# Reading an antibody interface with a bacterial dehydratase

How does an antibody grip a surface where acidic side chains sit beside arginines, exposed backbone and small hydrophobic patches? A charge that suits one neighbour may repel the next, and each buried polar group needs a partner to replace water. This site belongs to a putative bacterial pterin-4-alpha-carbinolamine dehydratase. All structures and binding outcomes here are computed predictions, not measurements.

Target sequence: MMITEEEATTMTEPSNAESDDQPQNEGLTDDEVRAALGRLPGWQLRDGALRRRFEFADFAEAFAFMSRVAPLAEAANHHPDWSNSYNVVTVDLISHDAGTLTMRDTDLAAAIQRVA

Starting antibody Fv: VH: EVQLLESGGGLVQPGGSLRLSCAASGFDFDDFEMSWVRQAPGKGLEWVSSIRSGTGNTYYADSVKGRFTISRDNSKNTLYLQMNSLRAEDTAVYYCARIAFYYRSSNSSDDVWGQGTTVTVSS VL: QAVLTQPASLSASPGASASLTCTLRSGLSVRGFSIYWYQQKPGSPPQYLLRYYSDSHKQQGSGVPSRFSGSKDASANAGILLISGLQSEDEADYYCMIFHDRAEVFGGGTKLTVL

Co-folded model of the target and the binder:
Amino acid sequence: MMITEEEATTMTEPSNAESDDQPQNEGLTDDEVRAALGRLPGWQLRDGALRRRFEFADFAEAFAFMSRVAPLAEAANHHPDWSNSYNVVTVDLISHDAGTLTMRDTDLAAAIQRVA
Amino acid sequence: EVQLLESGGGLVQPGGSLRLSCAASGFDFDDFEMSWVRQAPGKGLEWVSSIRSGTGNTYYADSVKGRFTISRDNSKNTLYLQMNSLRAEDTAVYYCARIAFYYRSSNSSDDVWGQGTTVTVSS
Amino acid sequence: QAVLTQPASLSASPGASASLTCTLRSGLSVRGFSIYWYQQKPGSPPQYLLRYYSDSHKQQGSGVPSRFSGSKDASANAGILLISGLQSEDEADYYCMIFHDRAEVFGGGTKLTVL
Repeated sequence: MMITEEEATTMTEPSNAESDDQPQNEGLTDDEVRAALGRLPGWQLRDGALRRRFEFADFAEAFAFMSRVAPLAEAANHHPDWSNSYNVVTVDLISHDAGTLTMRDTDLAAAIQRVA
Repeated sequence: EVQLLESGGGLVQPGGSLRLSCAASGFDFDDFEMSWVRQAPGKGLEWVSSIRSGTGNTYYADSVKGRFTISRDNSKNTLYLQMNSLRAEDTAVYYCARIAFYYRSSNSSDDVWGQGTTVTVSS
Repeated sequence: QAVLTQPASLSASPGASASLTCTLRSGLSVRGFSIYWYQQKPGSPPQYLLRYYSDSHKQQGSGVPSRFSGSKDASANAGILLISGLQSEDEADYYCMIFHDRAEVFGGGTKLTVL
């Protein structure tokens, strides 16, 4: 299959710079984090991560919640650092490589909040 | 003032065990991830293990998995490292560290290191 | 391949500037990482200097003089520690670190000599 001249030119010019500069990959400013927390009741900042403790009636409900979150995390390609103890689920969200919060963290927090 | 003070180092034979402690003060210990980082004589810094606050999840360097166990006691503001099946290459100064992720707040944003405790594994 | 590469040594004169590099291996982009910097003098533990993700997301360690600053050189895929107005007490080992794959990954360190 022969690549046209335009496809070759496009493939060589728009490289890694555009993907690295996408807004969801940028570290959030302090003002952006504060605004996001205003929209995320129950979430707190702990050690630079968004953290929320969820308490359920029993283990079955806690596990069902985690099961609802799993496909959201997979679809976002962004996974929480979390734990479960009986009826409690603790969720931490942070972009580890960036060492800071990004839009991926706040977006996933909002998605988790909707299925809680 | 934020302080980290390690103890429990010493001389031990290969195959032996040691338990390191790190006493923390001056900050809300149970809100922070804590780490152990070591430095062999004349060498650079090598991460050993970390333990998350909140979730309590633990992470280990491949060189120590299955031999070392990190733990914390938040009621005593103390971090631990249980080291089993020690080898000569585990000889190092072991540092307790608080490595913070970025968030603009006063002293809670600084990384903090202890003075270190020396482990020597020798026949 | 090492995840982070630092030159083993660097020399500079008092009053001059030193630019210490921390290069990420191919396959990693420096733009996606916070770069942490530490200073270590003989017989002492490491001391936190600063961390740098971007000009809007950076943090200077408490008491660290403003002549220490962080930046990135995207074309070199490297984090940069700039020390201006070098003083004799800046002679030390300097380490960079990133979080990668849930690990803290350190560079090999640069010994800075002030001559």

The prefixes H: and L: mark the binder's heavy and light chains, and target residues have none. Numbering is sequential along each chain. Each mutant is built from, and compared with, the baseline: the best design so far.

## The heavy-chain loops and their light-chain neighbours

True or false: combining H:p.Glu33Asp, H:p.Ile99Tyr and L:p.His57Asn strengthens binding.

Prediction: False; modelled binding gets much weaker. In the baseline, H:Glu33 hydrogen-bonds through its backbone to Asp47, H:Ile99 grazes that residue, and L:His57 bonds to the backbone of Gly27 and Leu28. The mutant has no reliable pose, so the responsible substitution cannot be identified.

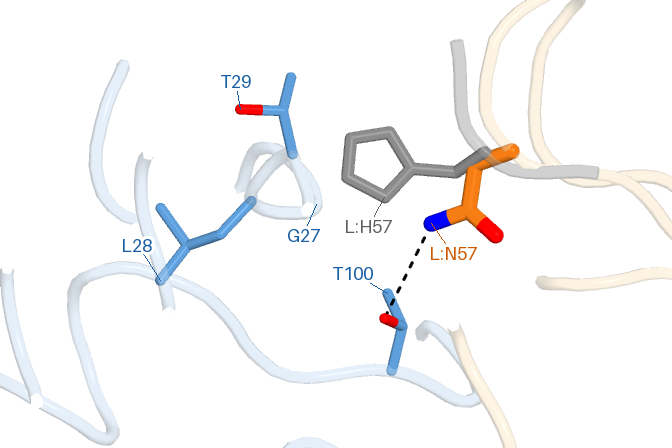
L:p.His57Asn near Gly27 and Leu28, with the old side chain gray, the new one orange and target residues blue. Throughout, dashed lines are the polar contacts of just the one model drawn; only those that persist from model to model count as bonds in the text.

Can I order H:p.Gly54Arg with H:p.Tyr103Arg and expect to keep binding?

Prediction: No, binding is expected to drop sharply. H:Gly54 lies at the edge of Arg51, and H:Tyr103 rests against Leu45. Arginines might bring repulsion to the first site and charge to a hydrophobic contact at the second, but no dependable complex emerges to confirm this.

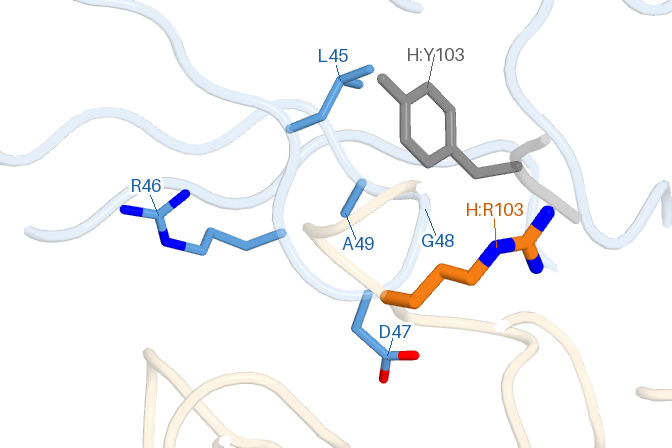
H:p.Tyr103Arg, overlaid on the baseline pose, near Leu45, Arg46 and Asp47.

If the binder carries H:p.Tyr103Phe and H:p.Arg104Ser, does binding get stronger?

Prediction: Yes, computed binding gets stronger, and this mutant becomes the baseline. The contacts do not explain why. In CDR-H3, H:Ser104 gives up a salt bridge to Asp30, and H:Phe103 leaves Leu45 to brush Gly99 and Thr100. Meanwhile H:Tyr102 trades its backbone bond with Gly99 for packing against Leu45 and Gly48.

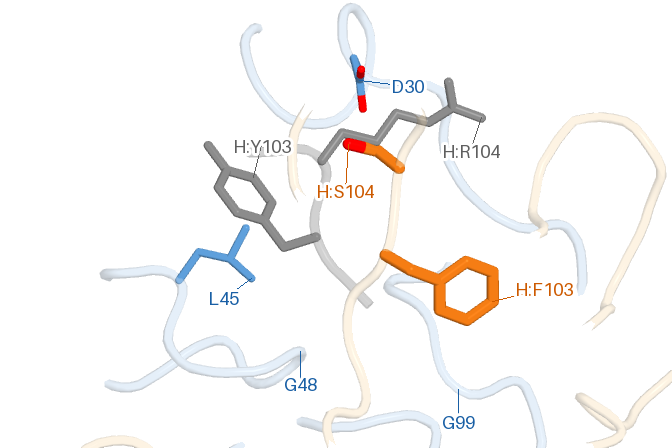
H:p.Tyr103Phe and H:p.Arg104Ser with Asp30, Leu45, Gly48 and Gly99.

Compared with the baseline, does the mutant with H:p.Asn57Arg and L:p.Ser34Ala bind better?

Prediction: No, predicted binding declines steeply, leaving no trustworthy pose. H:Asn57 hydrogen-bonds to Asp81 and the Trp82 backbone, while the L:Ser34 hydroxyl bonds to the Ala98 backbone. Arginine may be too long for the first role, and alanine lacks a hydroxyl for the second.

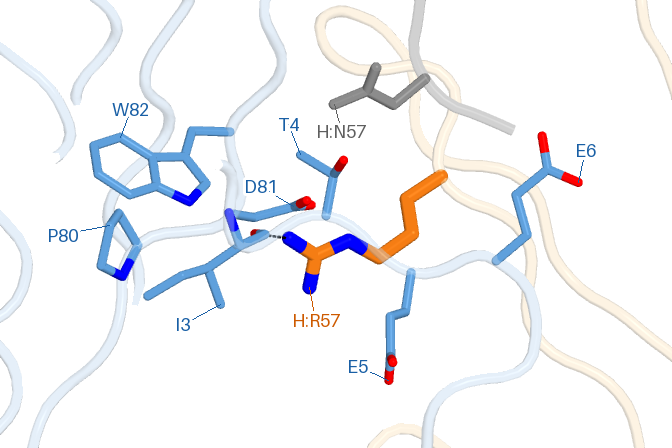
H:p.Asn57Arg beside Pro80, Asp81 and Trp82.

With H:p.Thr55Arg, H:p.Phe101Glu and H:p.Tyr102Ala, is the complex more or less stable?

Prediction: Much less stable, with no convincing computed arrangement. In the baseline, H:Thr55 fits against Trp82, Thr90 and Asp92, H:Phe101 against Ile94 and His96, and H:Tyr102 against Leu45 and Gly48. Removing two rings while lengthening a compact side chain plausibly disrupts this packing.

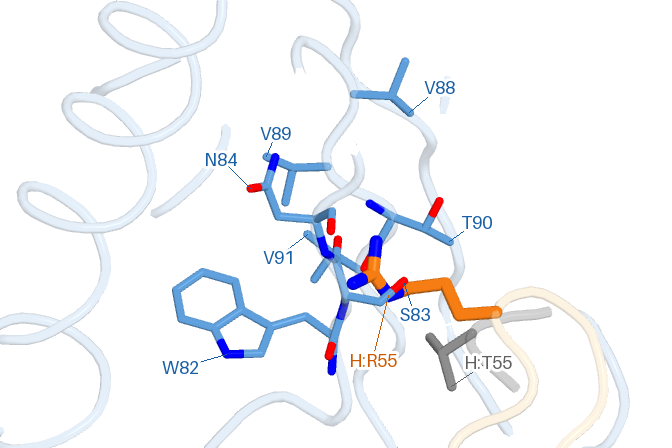
H:p.Thr55Arg, overlaid on the baseline pose, near Trp82, Ser83 and Thr90.

Is pairing H:p.Arg52Lys with H:p.Ser53Glu harmful or helpful?

Prediction: Very harmful, apparently, and the binder cannot be placed with confidence. In CDR-H2, H:Arg52 forms salt bridges with Asp81 and Asp92, while H:Ser53 hydrogen-bonds to Arg51. Lysine keeps the charge but may not span both carboxylates, and glutamate may crowd an already acidic area.

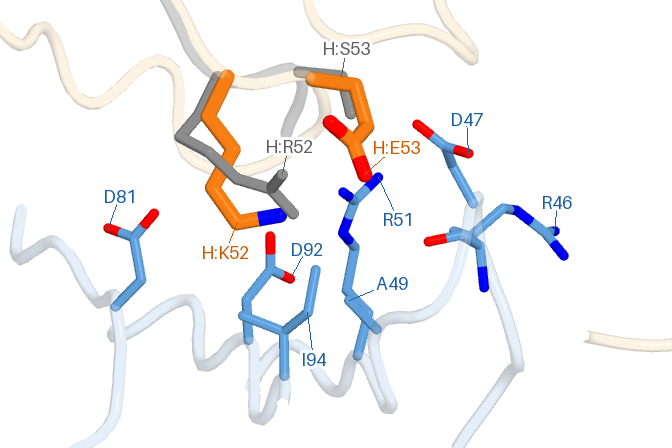
H:p.Arg52Lys and H:p.Ser53Glu, overlaid on the baseline pose, near Arg51, Asp81 and Asp92.

True or false: H:p.Asn57Lys, H:p.Ser105Tyr and L:p.Ala103Asp together strengthen binding.

Prediction: False; modelled binding gets weaker. H:Lys57 still touches Asp81 but loses the hydrogen bonds to it and to Trp82. H:Tyr105 gains packing against Asp30, Val33 and Leu45, which seemingly fails to compensate. Neither L:Ala103 nor its replacement makes a lasting target contact.

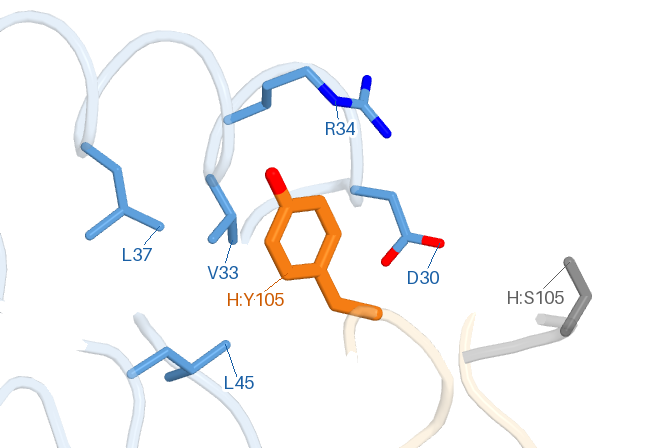
H:p.Ser105Tyr near Asp30, Val33 and Leu45, with the old binder overlaid on the new pose.

## The light-chain loops and their heavy-chain neighbours

Can I order H:p.Asn57Ile, L:p.Gly32Asn and L:p.Glu104Val and expect to keep binding?

Prediction: No, binding is expected to drop. H:Ile57 lies against Asp81 and Trp82, but its side chain cannot hydrogen-bond. L:Asn32 moves a backbone bond from Asp20 to Ala98, and L:Val104 stays off the target. Losing the Trp82 bond is a possible cause shared with the previous mutant.

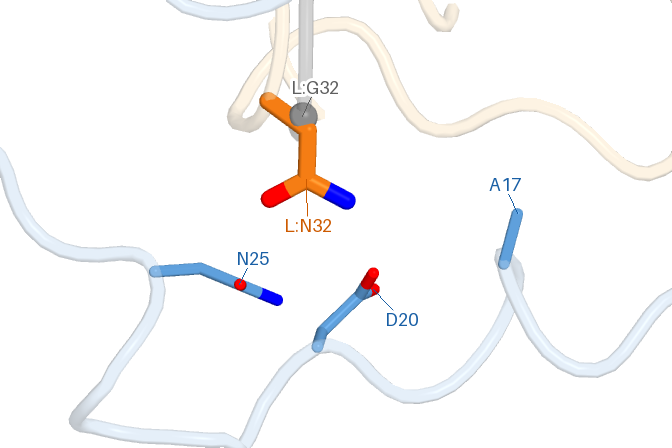
L:p.Gly32Asn with Ala17, Asp20 and Asn25.

If the binder carries L:p.Gly32Arg, L:p.Phe33Tyr and L:p.Phe99Tyr, does binding get stronger?

Prediction: No, computed binding weakens greatly. In the baseline, L:Gly32 bonds through its backbone to Asp20, while L:Phe33 and L:Phe99 lean on Asp97 and His96 respectively. Added bulk may fit poorly around this helical segment, although the mutant's pose is too uncertain to tell.

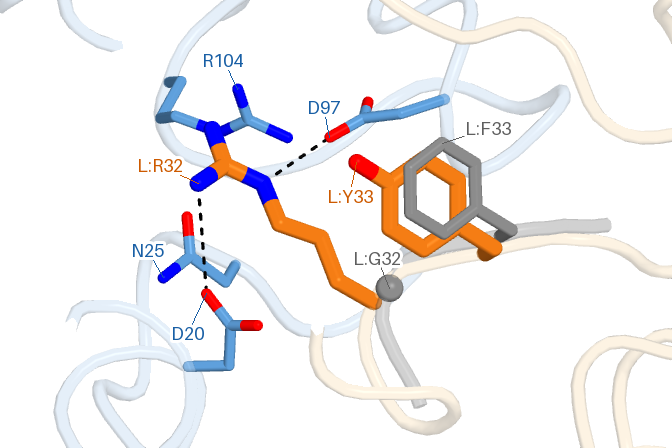
L:p.Gly32Arg and L:p.Phe33Tyr near Asp20, Asn25 and Asp97.

Compared with the baseline, does the mutant with L:p.Ser34Tyr, L:p.Tyr53Ile and L:p.His57Tyr bind better?

Prediction: No, predicted binding declines sharply, and the pose shifts. L:Tyr34 touches Thr100 instead of bonding to the Asp97 and Ala98 backbone. L:Ile53 loses Asn25 and Ala98, and L:Tyr57 slides from Gly27 and Leu28 to Thr29 and Asp30. The original hydrogen bonds probably help align the light chain.

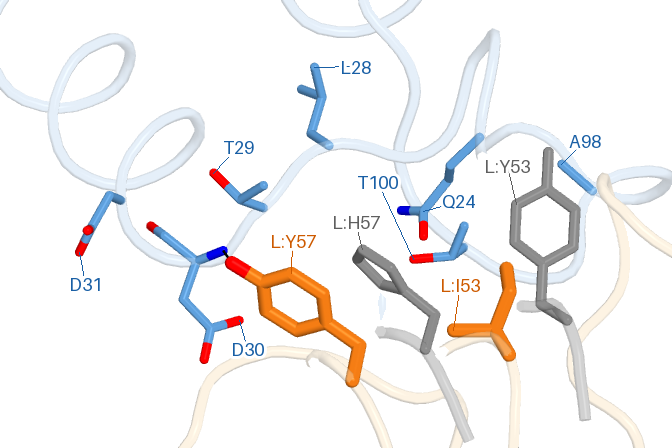
L:p.His57Tyr and L:p.Tyr53Ile with Leu28, Thr29, Asp30 and Ala98.

With H:p.Tyr59Asn, H:p.Tyr102Ile and L:p.Asp101Pro, is the complex more or less stable?

Prediction: Far less stable, with no well-defined modelled pose. H:Tyr59 hydrogen-bonds to Asp81, which the shorter asparagine may not reach. Isoleucine could alter the packing of H:Tyr102 against Leu45 and Gly48, and proline could distort CDR-L3 where L:Asp101 skims Asp97.

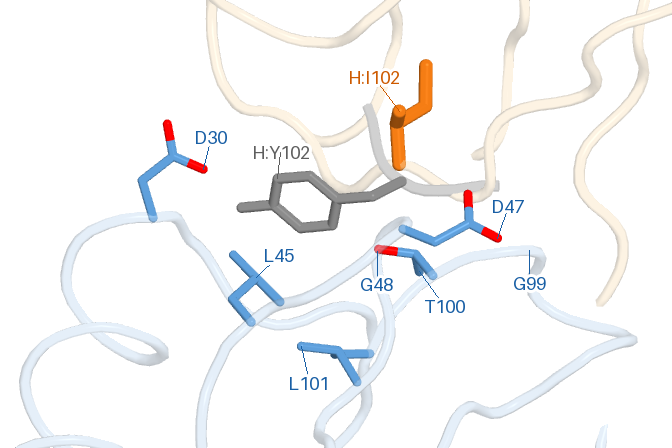
H:p.Tyr102Ile among Leu45, Gly48, Gly99 and Thr100.

Is combining H:p.Thr55Ser, L:p.Tyr53Asp and L:p.Asp101Asn harmful or helpful?

Prediction: Strongly harmful, apparently, and no credible pose results. Serine removes a methyl group where H:Thr55 meets Trp82, Thr90 and Asp92. Aspartate replaces the long aromatic side chain with which L:Tyr53 reaches Asn25 and Ala98. Either could matter more than the marginal contact of L:Asp101, but none is tested alone.

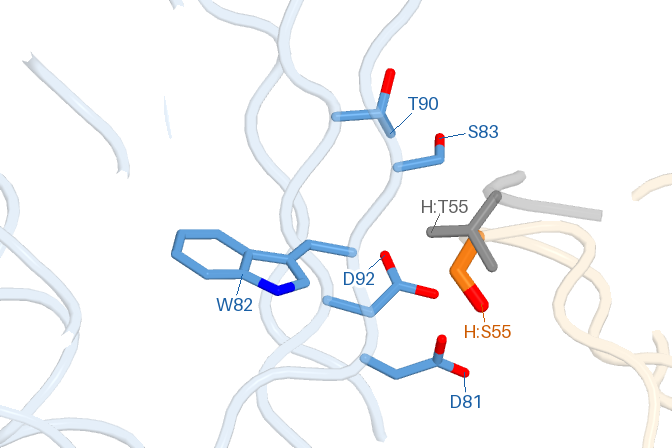
H:p.Thr55Ser, overlaid on the baseline pose, near Asp81, Trp82, Thr90 and Asp92.

## CDR-H3, CDR-L3 and nearby loops

True or false: H:p.Gly54Asp, H:p.Tyr102Arg and L:p.Phe99Asn together strengthen binding.

Prediction: False; modelled binding gets weaker. H:Asp54 gains salt bridges with Arg46 and Arg51 but sits near the like-charged Asp92, and H:Ser53 loses its bond to Arg51. H:Arg102 meets Asp47 in place of Leu45 and Gly48, while L:Asn99 retains His96. The new salt bridges may not repay what is disturbed.

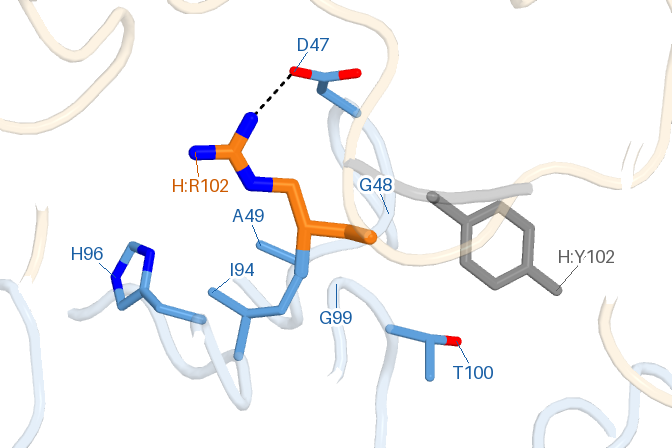
H:p.Tyr102Arg near Asp47, Gly48 and Gly99.

Can I order H:p.Ser105Gly, L:p.Ser54Thr and L:p.Phe99Met and expect to keep binding?

Prediction: Yes, binding is expected to improve greatly, and all three substitutions enter the baseline. L:Met99 preserves packing against His96, while H:Gly105 and L:Thr54 have no persistent target contact. H:Tyr102 leaves Leu45 and Gly48 and regains its Gly99 backbone bond, H:Phe103 meets Asp30, and H:Asp31 bonds to the Asp47 backbone. Flexible glycine or pliable methionine may let the loops settle better.

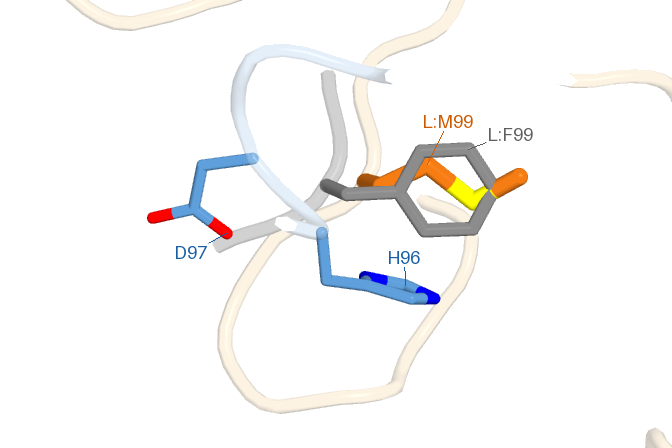
L:p.Phe99Met beside His96 and Asp97.

If the binder carries H:p.Glu33Arg, H:p.Tyr102Arg and L:p.Ala103Asp, does binding get stronger?

Prediction: Yes, computed binding gets stronger, making this the baseline. H:Arg33 keeps the backbone bond to Asp47 while removing a negative charge beside it. H:Arg102 retains Gly99 and Thr100 and adds a salt bridge to Asp30, whereas L:Asp103 stays off the target. Better charge matching may outweigh the hydrogen bonds to Asp81 that H:Thr55 and H:Asn57 lose. Both H:Arg102 and L:Asp103 also occur in earlier losing mutants, so context probably matters.

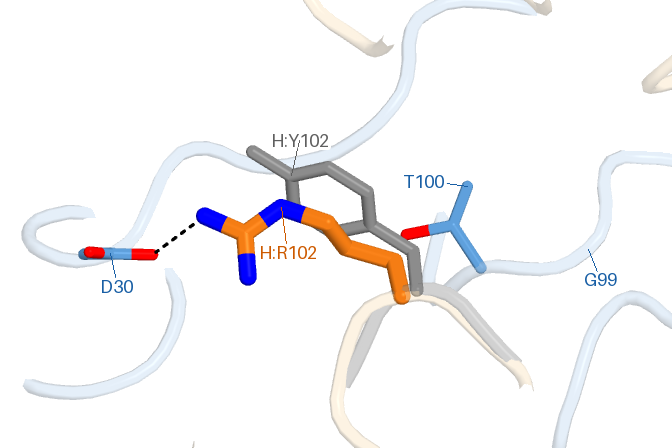
H:p.Tyr102Arg with Asp30, Gly99 and Thr100.

## Around CDR-H2 and CDR-L1

Compared with the baseline, does the mutant with H:p.Ser53Asp, L:p.Ser29Asp and L:p.Arg31Ala bind better?

Prediction: No, predicted binding declines steeply. H:Asp53 keeps a backbone bond to Arg51 but loses the side-chain bond to it and the backbone bond to Asp47. Nearby, H:Asn57 releases the Trp82 backbone. L:Asp29 makes no lasting contact, and L:Ala31 loses a faint one with Asp20. All three make the binder more negative, which may suit this acidic site poorly.

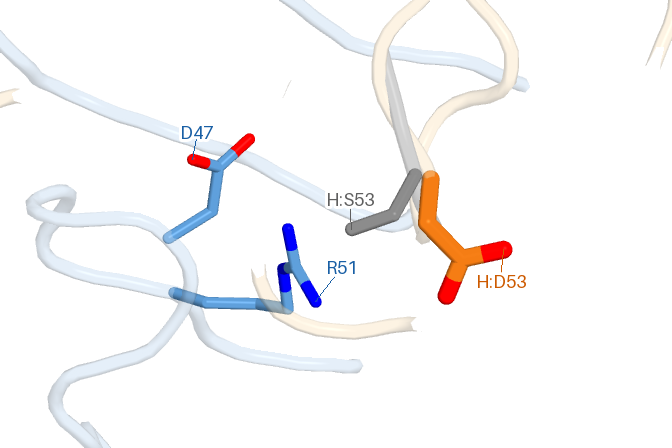
H:p.Ser53Asp beside Asp47 and Arg51.

With H:p.Tyr59Arg, H:p.Ser104Asp and L:p.Ser34Thr, is the complex more or less stable?

Prediction: Much less stable as modelled. H:Arg59 loses the tyrosine's hydrogen bond to Asp81 without gaining a salt bridge, and H:Asp104 brings a carboxylate near Asp30. Elsewhere, H:Asp28 loses its salt bridge to Arg46. L:Thr34 preserves the serine's bonds, so the heavy-chain substitutions seem the likelier causes.

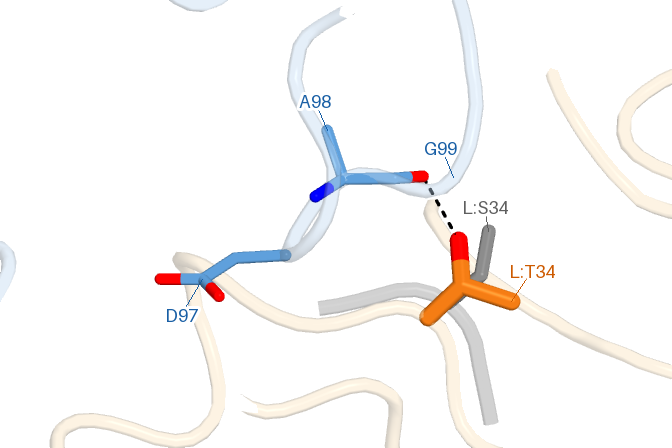
L:p.Ser34Thr with Asp97, Ala98 and Gly99.

## The whole interface

The best design is the baseline established by H:p.Glu33Arg, H:p.Tyr102Arg and L:p.Ala103Asp. It inherits H:p.Tyr103Phe, H:p.Arg104Ser, H:p.Ser105Gly, L:p.Ser54Thr and L:p.Phe99Met, and is predicted to bind far better than the start.

Final sequence: VH: EVQLLESGGGLVQPGGSLRLSCAASGFDFDDFRMSWVRQAPGKGLEWVSSIRSGTGNTYYADSVKGRFTISRDNSKNTLYLQMNSLRAEDTAVYYCARIAFRFSGSNSSDDVWGQGTTVTVSS VL: QAVLTQPASLSASPGASASLTCTLRSGLSVRGFSIYWYQQKPGSPPQYLLRYYTDSHKQQGSGVPSRFSGSKDASANAGILLISGLQSEDEADYYCMIMHDRDEVFGGGTKLTVL

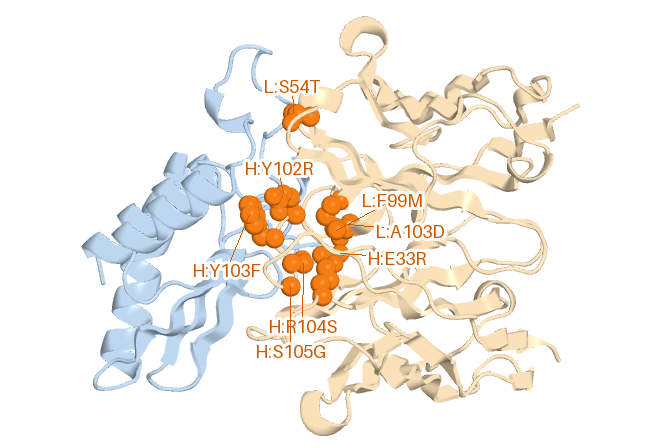
The final complex, with the target pale blue, the binder pale orange and side chains that differ from the start as orange spheres.

Against the target's strands, the predictions favor an intact CDR-H2: H:Arg52 bridging Asp47, Asp81 and Asp92, small H:Ser53 beside Arg51, compact H:Thr55 against Trp82, and hydrogen-bonding H:Asn57 and H:Tyr59. In CDR-H1, they favor acidic H:Asp28 and H:Asp31 facing Arg46, with H:Arg33 near Asp47.

In CDR-H3, they favor aromatic H:Phe101 against Ile94 and His96, basic H:Arg102 near Asp30, and hydrophobic H:Phe103 against Val33, Leu45 and Leu101, followed by two small residues. The preferred light chain binds exposed target backbone through small L:Gly32 and L:Ser34 and the polar rings of L:Tyr53 and L:His57, with L:Phe33 against Asp97.

Because every mutant combines substitutions, advice on single positions remains an inference. With that caution, the predictions disfavor acids in place of H:Ser53, replacements for H:Asn57, H:Tyr59 or L:Tyr53, and new charges that disrupt the CDR-H2 hydrogen-bond network.